The target was the cytoplasmic chaperone TorD from Sphingomonas, possibly a single domain of it.

Target sequence: MPQPIPSSSHDALRRAVECVGSQAALARLLGIAQPSVWKWLSKGKPLPAEYVLTVEAETGIPKEQLRPDLYRLVTEDPVVIESKGTLR

Starting nanobody binder, numbered sequentially along the chain: QVQLQESGGGLVQPGGSLRLSCAASGSVSSILNTGWYRQAPGKQRELVAAIFRTGIAIYADSVKGRFTISRDNAKNTVYLQMNSLKPEDTAVYYCTAFTRRTRRRYWGQGTQVTVSS

In silico complex, binder last:
Amino acid sequence: MPQPIPSSSHDALRRAVECVGSQAALARLLGIAQPSVWKWLSKGKPLPAEYVLTVEAETGIPKEQLRPDLYRLVTEDPVVIESKGTLR
Amino acid sequence: QVQLQESGGGLVQPGGSLRLSCAASGSVSSILNTGWYRQAPGKQRELVAAIFRTGIAIYADSVKGRFTISRDNAKNTVYLQMNSLKPEDTAVYYCTAFTRRTRRRYWGQGTQVTVSS
Repeated sequence: MPQPIPSSSHDALRRAVECVGSQAALARLLGIAQPSVWKWLSKGKPLPAEYVLTVEAETGIPKEQLRPDLYRLVTEDPVVIESKGTLR
Repeated sequence: QVQLQESGGGLVQPGGSLRLSCAASGSVSSILNTGWYRQAPGKQRELVAAIFRTGIAIYADSVKGRFTISRDNAKNTVYLQMNSLKPEDTAVYYCTAFTRRTRRRYWGQGTQVTVSS
């Protein structure tokens, strides 16, 4: 089976879009074209690293949820829970 | 858990100005962003402007330079100053806010803006 997409990071991107209001609103917030946001969503991708801190600041979604592969929880019991798939 | 009350719509001549207000009540401390969308008859609803938790504002290209969004945190009110109005700005304008606690987006009932001579 192909390696599963990290569902928690893509889910965090979906929550960011819901929080900011639309794909168009997120694109404007990040200074990019809306088709880029659509592409991330349609391909199940996480938020690209360069936007993580901006999205965290505006949505309150922790950077550790947006990109768990790039950020580790500072306090303990930081299990990034993914059902039976690969964490990270 | 959040109620949004819009005001300030109306009829105005091309080149005129209006100021919309959106007063929020209820669980206002959980609001992360507030903004305005508009919908003209037969068209899709579109972003006009939004103001975010840190104070960053965004605008649709069609209104940039003419509209200004601002926030008065003491009154839990967001304003949309609309200058140099054009007939294509005619629409129902909806205030919207997203709340962290419920993870829900709330909408006002809309206020009509009509720009005609």

All structures and binding effects described here were predicted by computation, and none was measured.

## Design 1: F52L and F98N

The binder's F52, in CDR2, packed against target V20, L29 and E58, while F98, in CDR3, lay against target E18 and C19. Replacing both gave a large predicted loss, and the starting sequence remained the working design. No reliable binding pose emerged. Leucine is smaller than phenylalanine and asparagine is polar, so either could have weakened the packing.

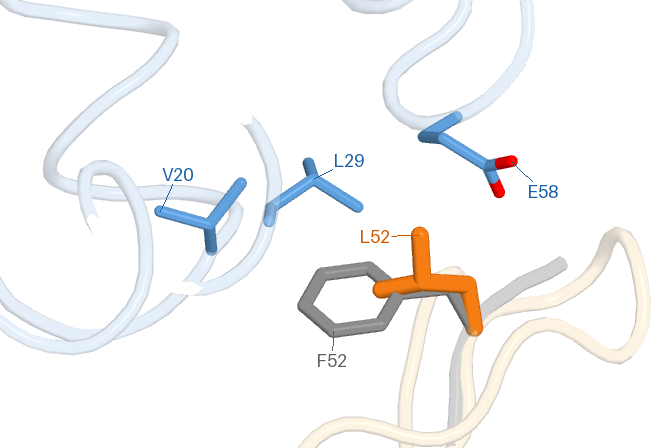
F52L overlaid on the earlier pose beside target V20, L29 and E58, with the old side chain in gray, the new one in orange and target residues in blue. The close-ups each come from a single predicted structure, whose polar contacts are dashed; the text goes by what most predictions agree on, which may be fewer bonds.

## Design 2: L32T and F98I

These mutations replaced the CDR1 leucine that touched target C19 and T59, and the phenylalanine over E18 and C19. The result was a predicted loss, and neither was kept.

T32 hydrogen-bonded to the C19 backbone and still touched T59, but I98 reached only C19. Binder N33, R53 and I56 gained contacts with the target's V20 backbone, T59 and L29, respectively. In the framework, however, Y37 lost its hydrogen bond to target S22, L47 its packing on A25, and D61 its salt bridge with R28. The binder may have shifted, giving up more than it gained.

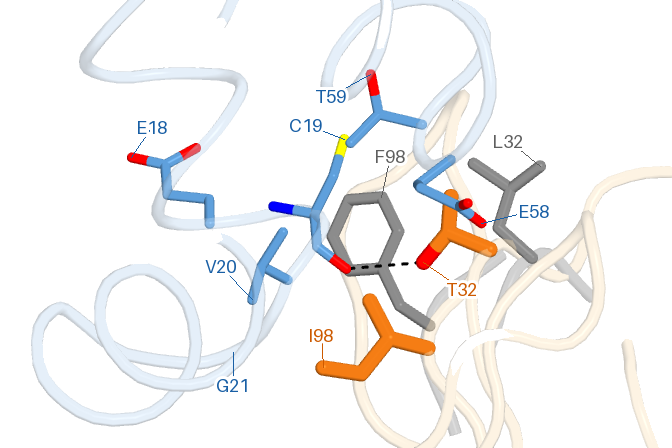
L32T and F98I with target E18, C19, V20 and T59.

## Design 3: Y59M and F98M

Binder Y59, in CDR2, only grazed target R28, whereas F98 packed on E18 and C19. With methionine at both positions, the predicted loss was large and the pair was discarded. The complex could not be modelled with confidence. A flexible chain may be a poor substitute for a flat ring at either site.

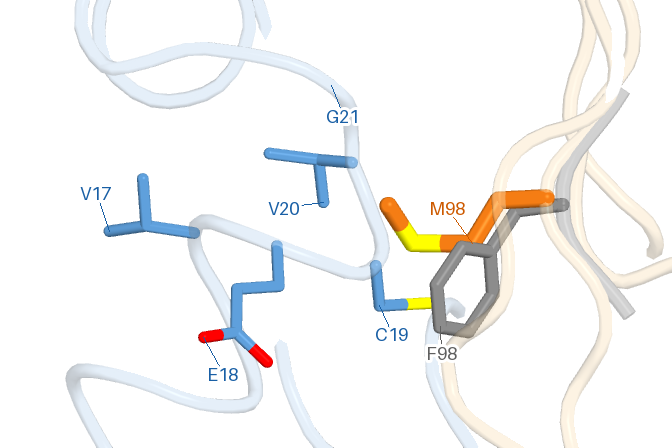
F98M superimposed on the earlier pose near target E18, C19 and V20.

## Design 4: L32Y and F52N

Tyrosine replaced the binder leucine against target C19 and T59, and asparagine replaced the phenylalanine against V20, L29 and E58. A large predicted loss followed, leaving the working design unchanged. There was no dependable pose to inspect. Asparagine would cover the hydrophobic V20 and L29 poorly, although crowding by the tyrosine could also have contributed.

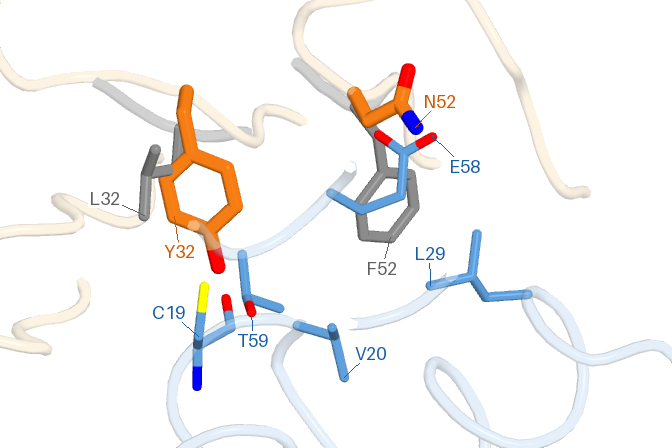
L32Y and F52N placed on the earlier pose among target C19, V20, L29, E58 and T59.

## Design 5: I56V and I58F

In the binder's CDR2, I56 made marginal contact with target L29 and E58, and I58 packed on the helical residues A25, R28 and L29. The mutations brought a large predicted loss and were dropped. The binder's placement became uncertain. Since valine only trimmed a peripheral side chain, a poor fit of the bulky ring at position 58 seemed the likelier cause.

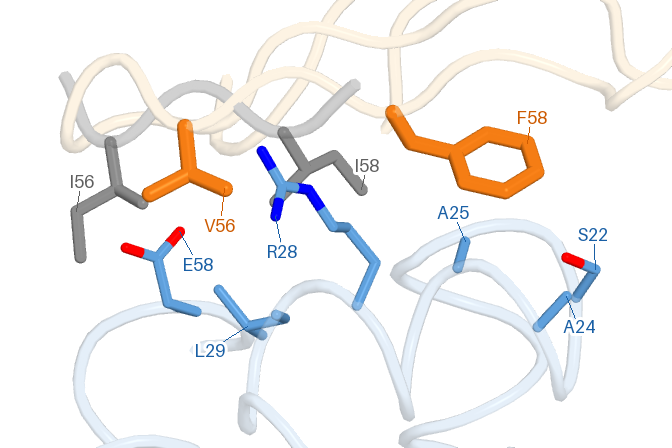
I58F and I56V with target A25, R28, L29 and E58.

## Design 6: I58A and R105I

This design shortened the binder isoleucine on target A25, R28 and L29, and replaced the CDR3 arginine that hydrogen-bonded to the C19 backbone. It was rejected after a large predicted loss. No convincing pose was found. Alanine offers little packing surface and an isoleucine side chain cannot donate a hydrogen bond, so two separate anchors may have gone together.

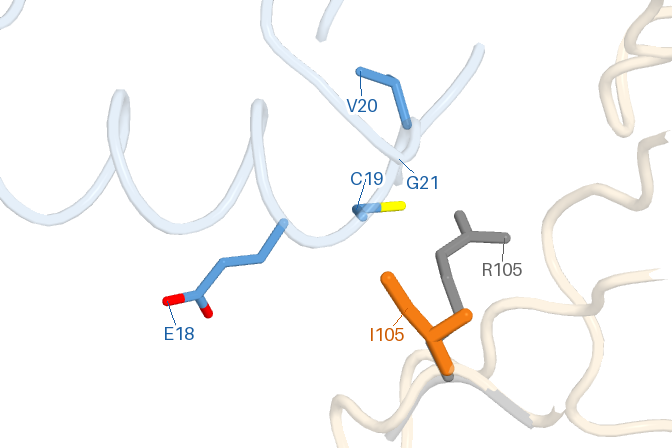
R105I overlaid on the earlier pose near target E18, C19 and V20.

## Design 7: I58H and R100K

Binder I58 rested on target A25, R28 and L29, and R100, in CDR3, touched G60. Histidine and lysine in their places produced a large predicted loss, so the working design stood. The binding pose was unresolved. Lysine preserved the positive charge, which cast more suspicion on the polar histidine ring at a largely nonpolar contact.

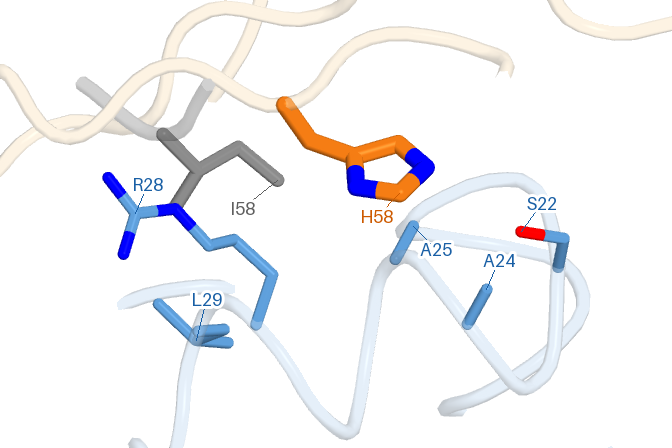
I58H beside target A25, R28 and L29.

## Design 8: F52M and I58Q

The binder's F52 and I58 shared a contact with target L29, the first also touching V20 and E58 and the second A25 and R28. Mutating them together led to a large predicted loss, and both were restored. The prediction settled on no clear pose. Two flexible side chains, one of them polar, probably covered L29 less well than the ring and branched chain had.

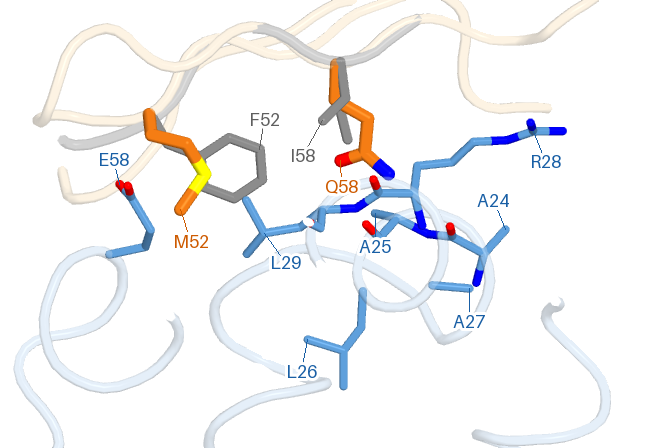
I58Q and F52M laid onto the earlier pose around target A25, R28, L29 and E58.

## Design 9: N33L and Y59G

Binder N33, in CDR1, formed a hydrogen bond with the target's C19 backbone, while Y59 lay at the edge of R28. The predicted loss was large, and the mutations were set aside. No trustworthy pose was obtained. Leucine resembles asparagine in size but lacks its hydrogen-bonding amide, and glycine may additionally have loosened the end of CDR2.

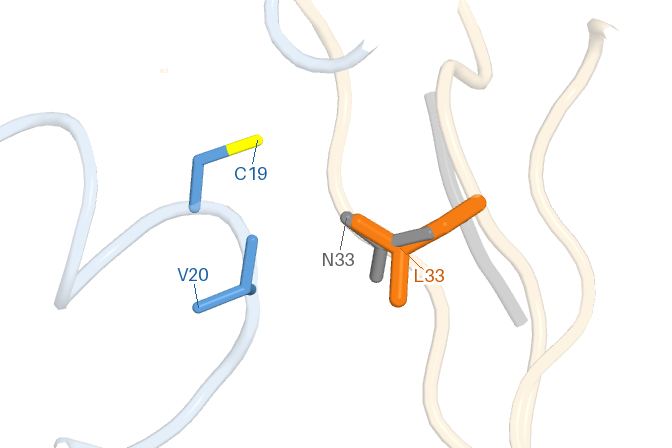
N33L next to target C19 and V20.

## Design 10: N33T and F98L

Both mutated binder residues had met target C19, N33 through a hydrogen bond to its backbone and F98 through packing that extended to E18. The pair caused a large predicted loss and was not adopted. The model gave no firm pose. Although polar and hydrophobic character were conserved, the smaller side chains may have lacked the reach or shape to engage C19.

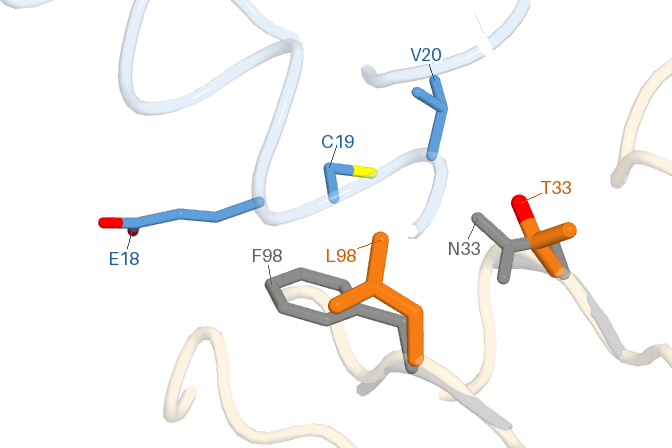
F98L and N33T superimposed on the earlier pose at target E18, C19 and V20.

## Design 11: I56T and R103M

Binder I56 only brushed target L29 and E58. R103, in CDR3, packed against target R15, bringing two positive charges close together. The mutations yielded a predicted gain, and this sequence became the working design.

T56 formed a hydrogen bond with target E58, and M103 made no persistent contact. Elsewhere, binder Y37 lost its hydrogen bond to S22, and the R53 backbone lost its bond to E58. The gain plausibly came from giving the glutamate a hydroxyl partner, from relieving repulsion with R15, or from both.

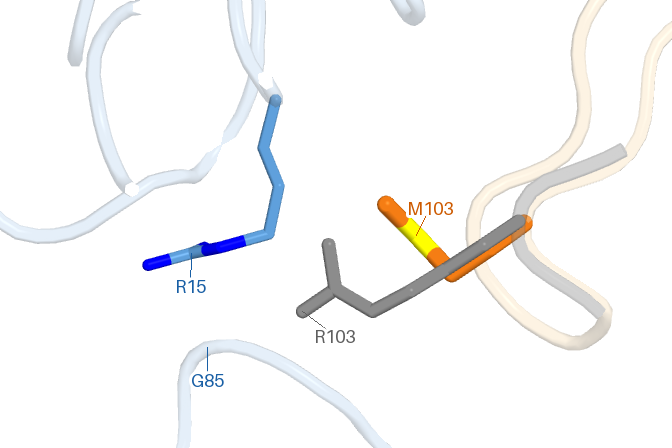
R103M with target R15 and G85.

## Design 12: R53A and T99S

In the new working design, the CDR2 residue R53 hydrogen-bonded to the backbone of target A57, and T99, in CDR3, had no lasting target contact. Shortening both gave a predicted gain, and they were carried forward alongside I56T and R103M.

Neither A53 nor S99 touched the target consistently. Binder Y37 recovered its hydrogen bond to target S22 and also packed against it. Meanwhile, binder L32 lost its packing on C19, T54 its packing on A57, and Y59 a backbone hydrogen bond to R28. These contacts did not clearly explain the gain, though the smaller residues may have let the loops settle differently.

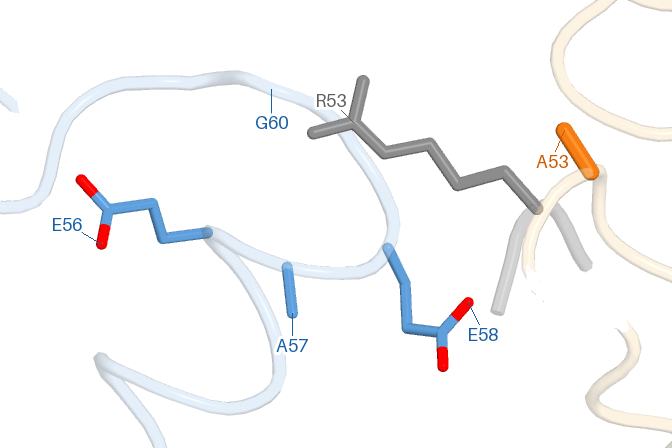
R53A near target E56, A57, E58 and G60.

## Design 13: I58P and F98G

Binder I58 still packed on target A25, R28 and L29, while F98 now packed on C19 alone. Proline and glycine at these positions resulted in a large predicted loss and were not retained. The binder could not be placed reliably. Glycine removed a packing side chain entirely, and proline may have distorted the CDR2 backbone.

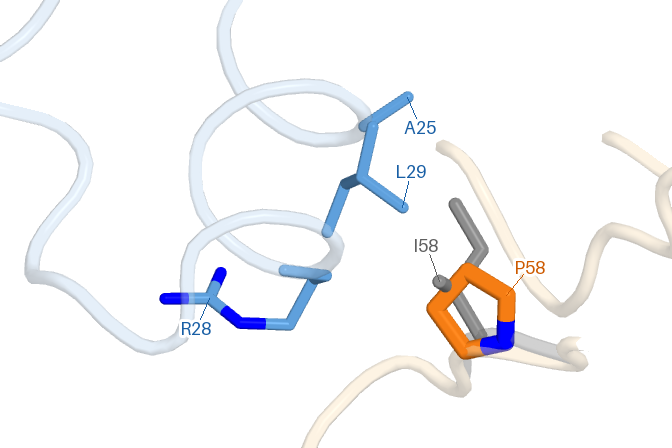
I58P overlaid on the earlier pose beside target A25, R28 and L29.

## Design 14: N33Q and R100S

Glutamine lengthened the binder side chain that bonded to the target's C19 backbone, and serine replaced an arginine that by now scarcely reached G60. The outcome was a large predicted loss, and the working design was kept.

Q33 bonded to the backbone of target V20 instead of C19, and S100 had no stable contact. The extra methylene may have put the amide in a less suitable position, but such modest contact changes did not account well for the size of the loss.

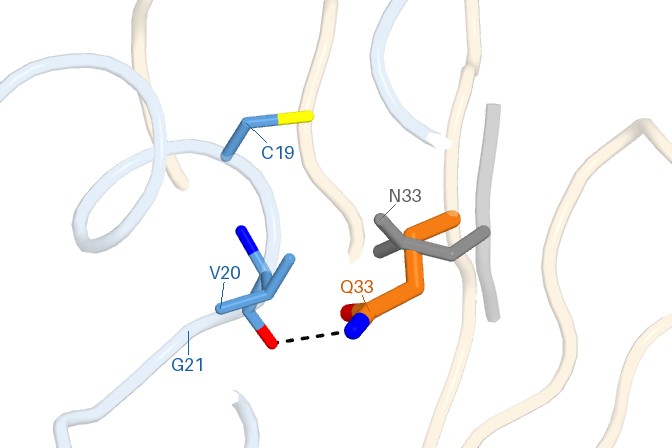
N33Q with target C19, V20 and G21.

## Design 15: F52Y and R105G

One mutation added a hydroxyl to the binder ring on target V20, L29 and E58, and the other removed the arginine bonded to the C19 backbone. Together they gave a large predicted loss and were abandoned. No well-defined pose remained. The hydroxyl may have been hard to accommodate, or the missing arginine bond may have been sufficient on its own.

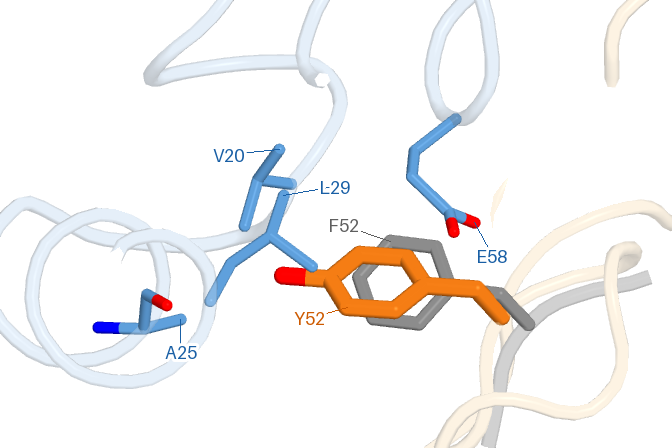
F52Y placed on the earlier pose among target V20, A25, L29 and E58.

## Design 16: N33W and F98V

Binder N33, bonded to the target's C19 backbone, was enlarged, and F98, packed on the same residue, was made smaller. This produced a large predicted loss, so neither mutation was taken up. The pose was indeterminate. Tryptophan may have crowded the site while valine left C19 poorly covered.

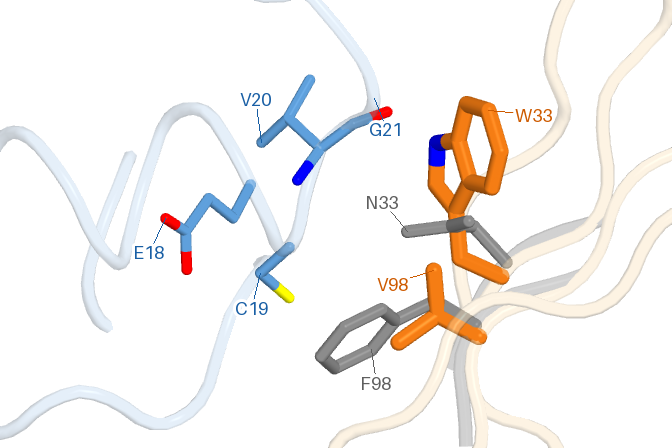
N33W and F98V laid onto the earlier pose near target E18, C19, V20 and G21.

## Final design and target preferences

Design 12 was the best overall, carrying R53A, I56T, T99S and R103M. It showed a large predicted gain over the start, with a confidently modelled interface.

Final sequence: QVQLQESGGGLVQPGGSLRLSCAASGSVSSILNTGWYRQAPGKQRELVAAIFATGTAIYADSVKGRFTISRDNAKNTVYLQMNSLKPEDTAVYYCTAFSRRTMRRYWGQGTQVTVSS

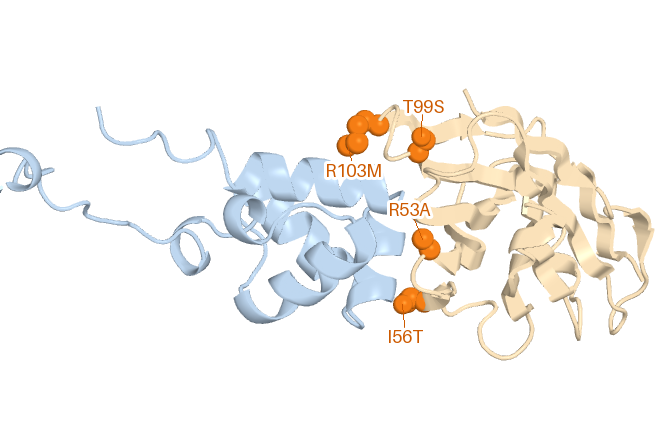
The final complex, with the target in pale blue, the binder in pale orange and side chains that differ from the start as orange spheres.

The predictions favored hydrophobic packing by binder F52 on target V20, L29 and E58, by I58 on A25, R28 and L29, and by F98 on C19. They also favored N33 and R105 as hydrogen-bond partners for the C19 backbone. Every design that altered one of these five residues gave a predicted loss, even with chemically similar replacements. Mutations always came in pairs, however, so the importance of each position remained an inference.

Around this core, the favored design offered target E58 two small hydroxyl-bearing partners, binder T54 and T56. Binder L32 packed on target T59, and in the framework Y37 bonded to S22 while L47 covered A24 and A25. Short side chains were accepted at binder positions 53 and 99, and a neutral one at 103.

On these predictions, a binder should preserve the shapes of its three core hydrophobic residues and the reach of its two partners for the C19 backbone. It should avoid polar, smaller or bulkier replacements in that hydrophobic core, and probably also a positive charge beside target R15.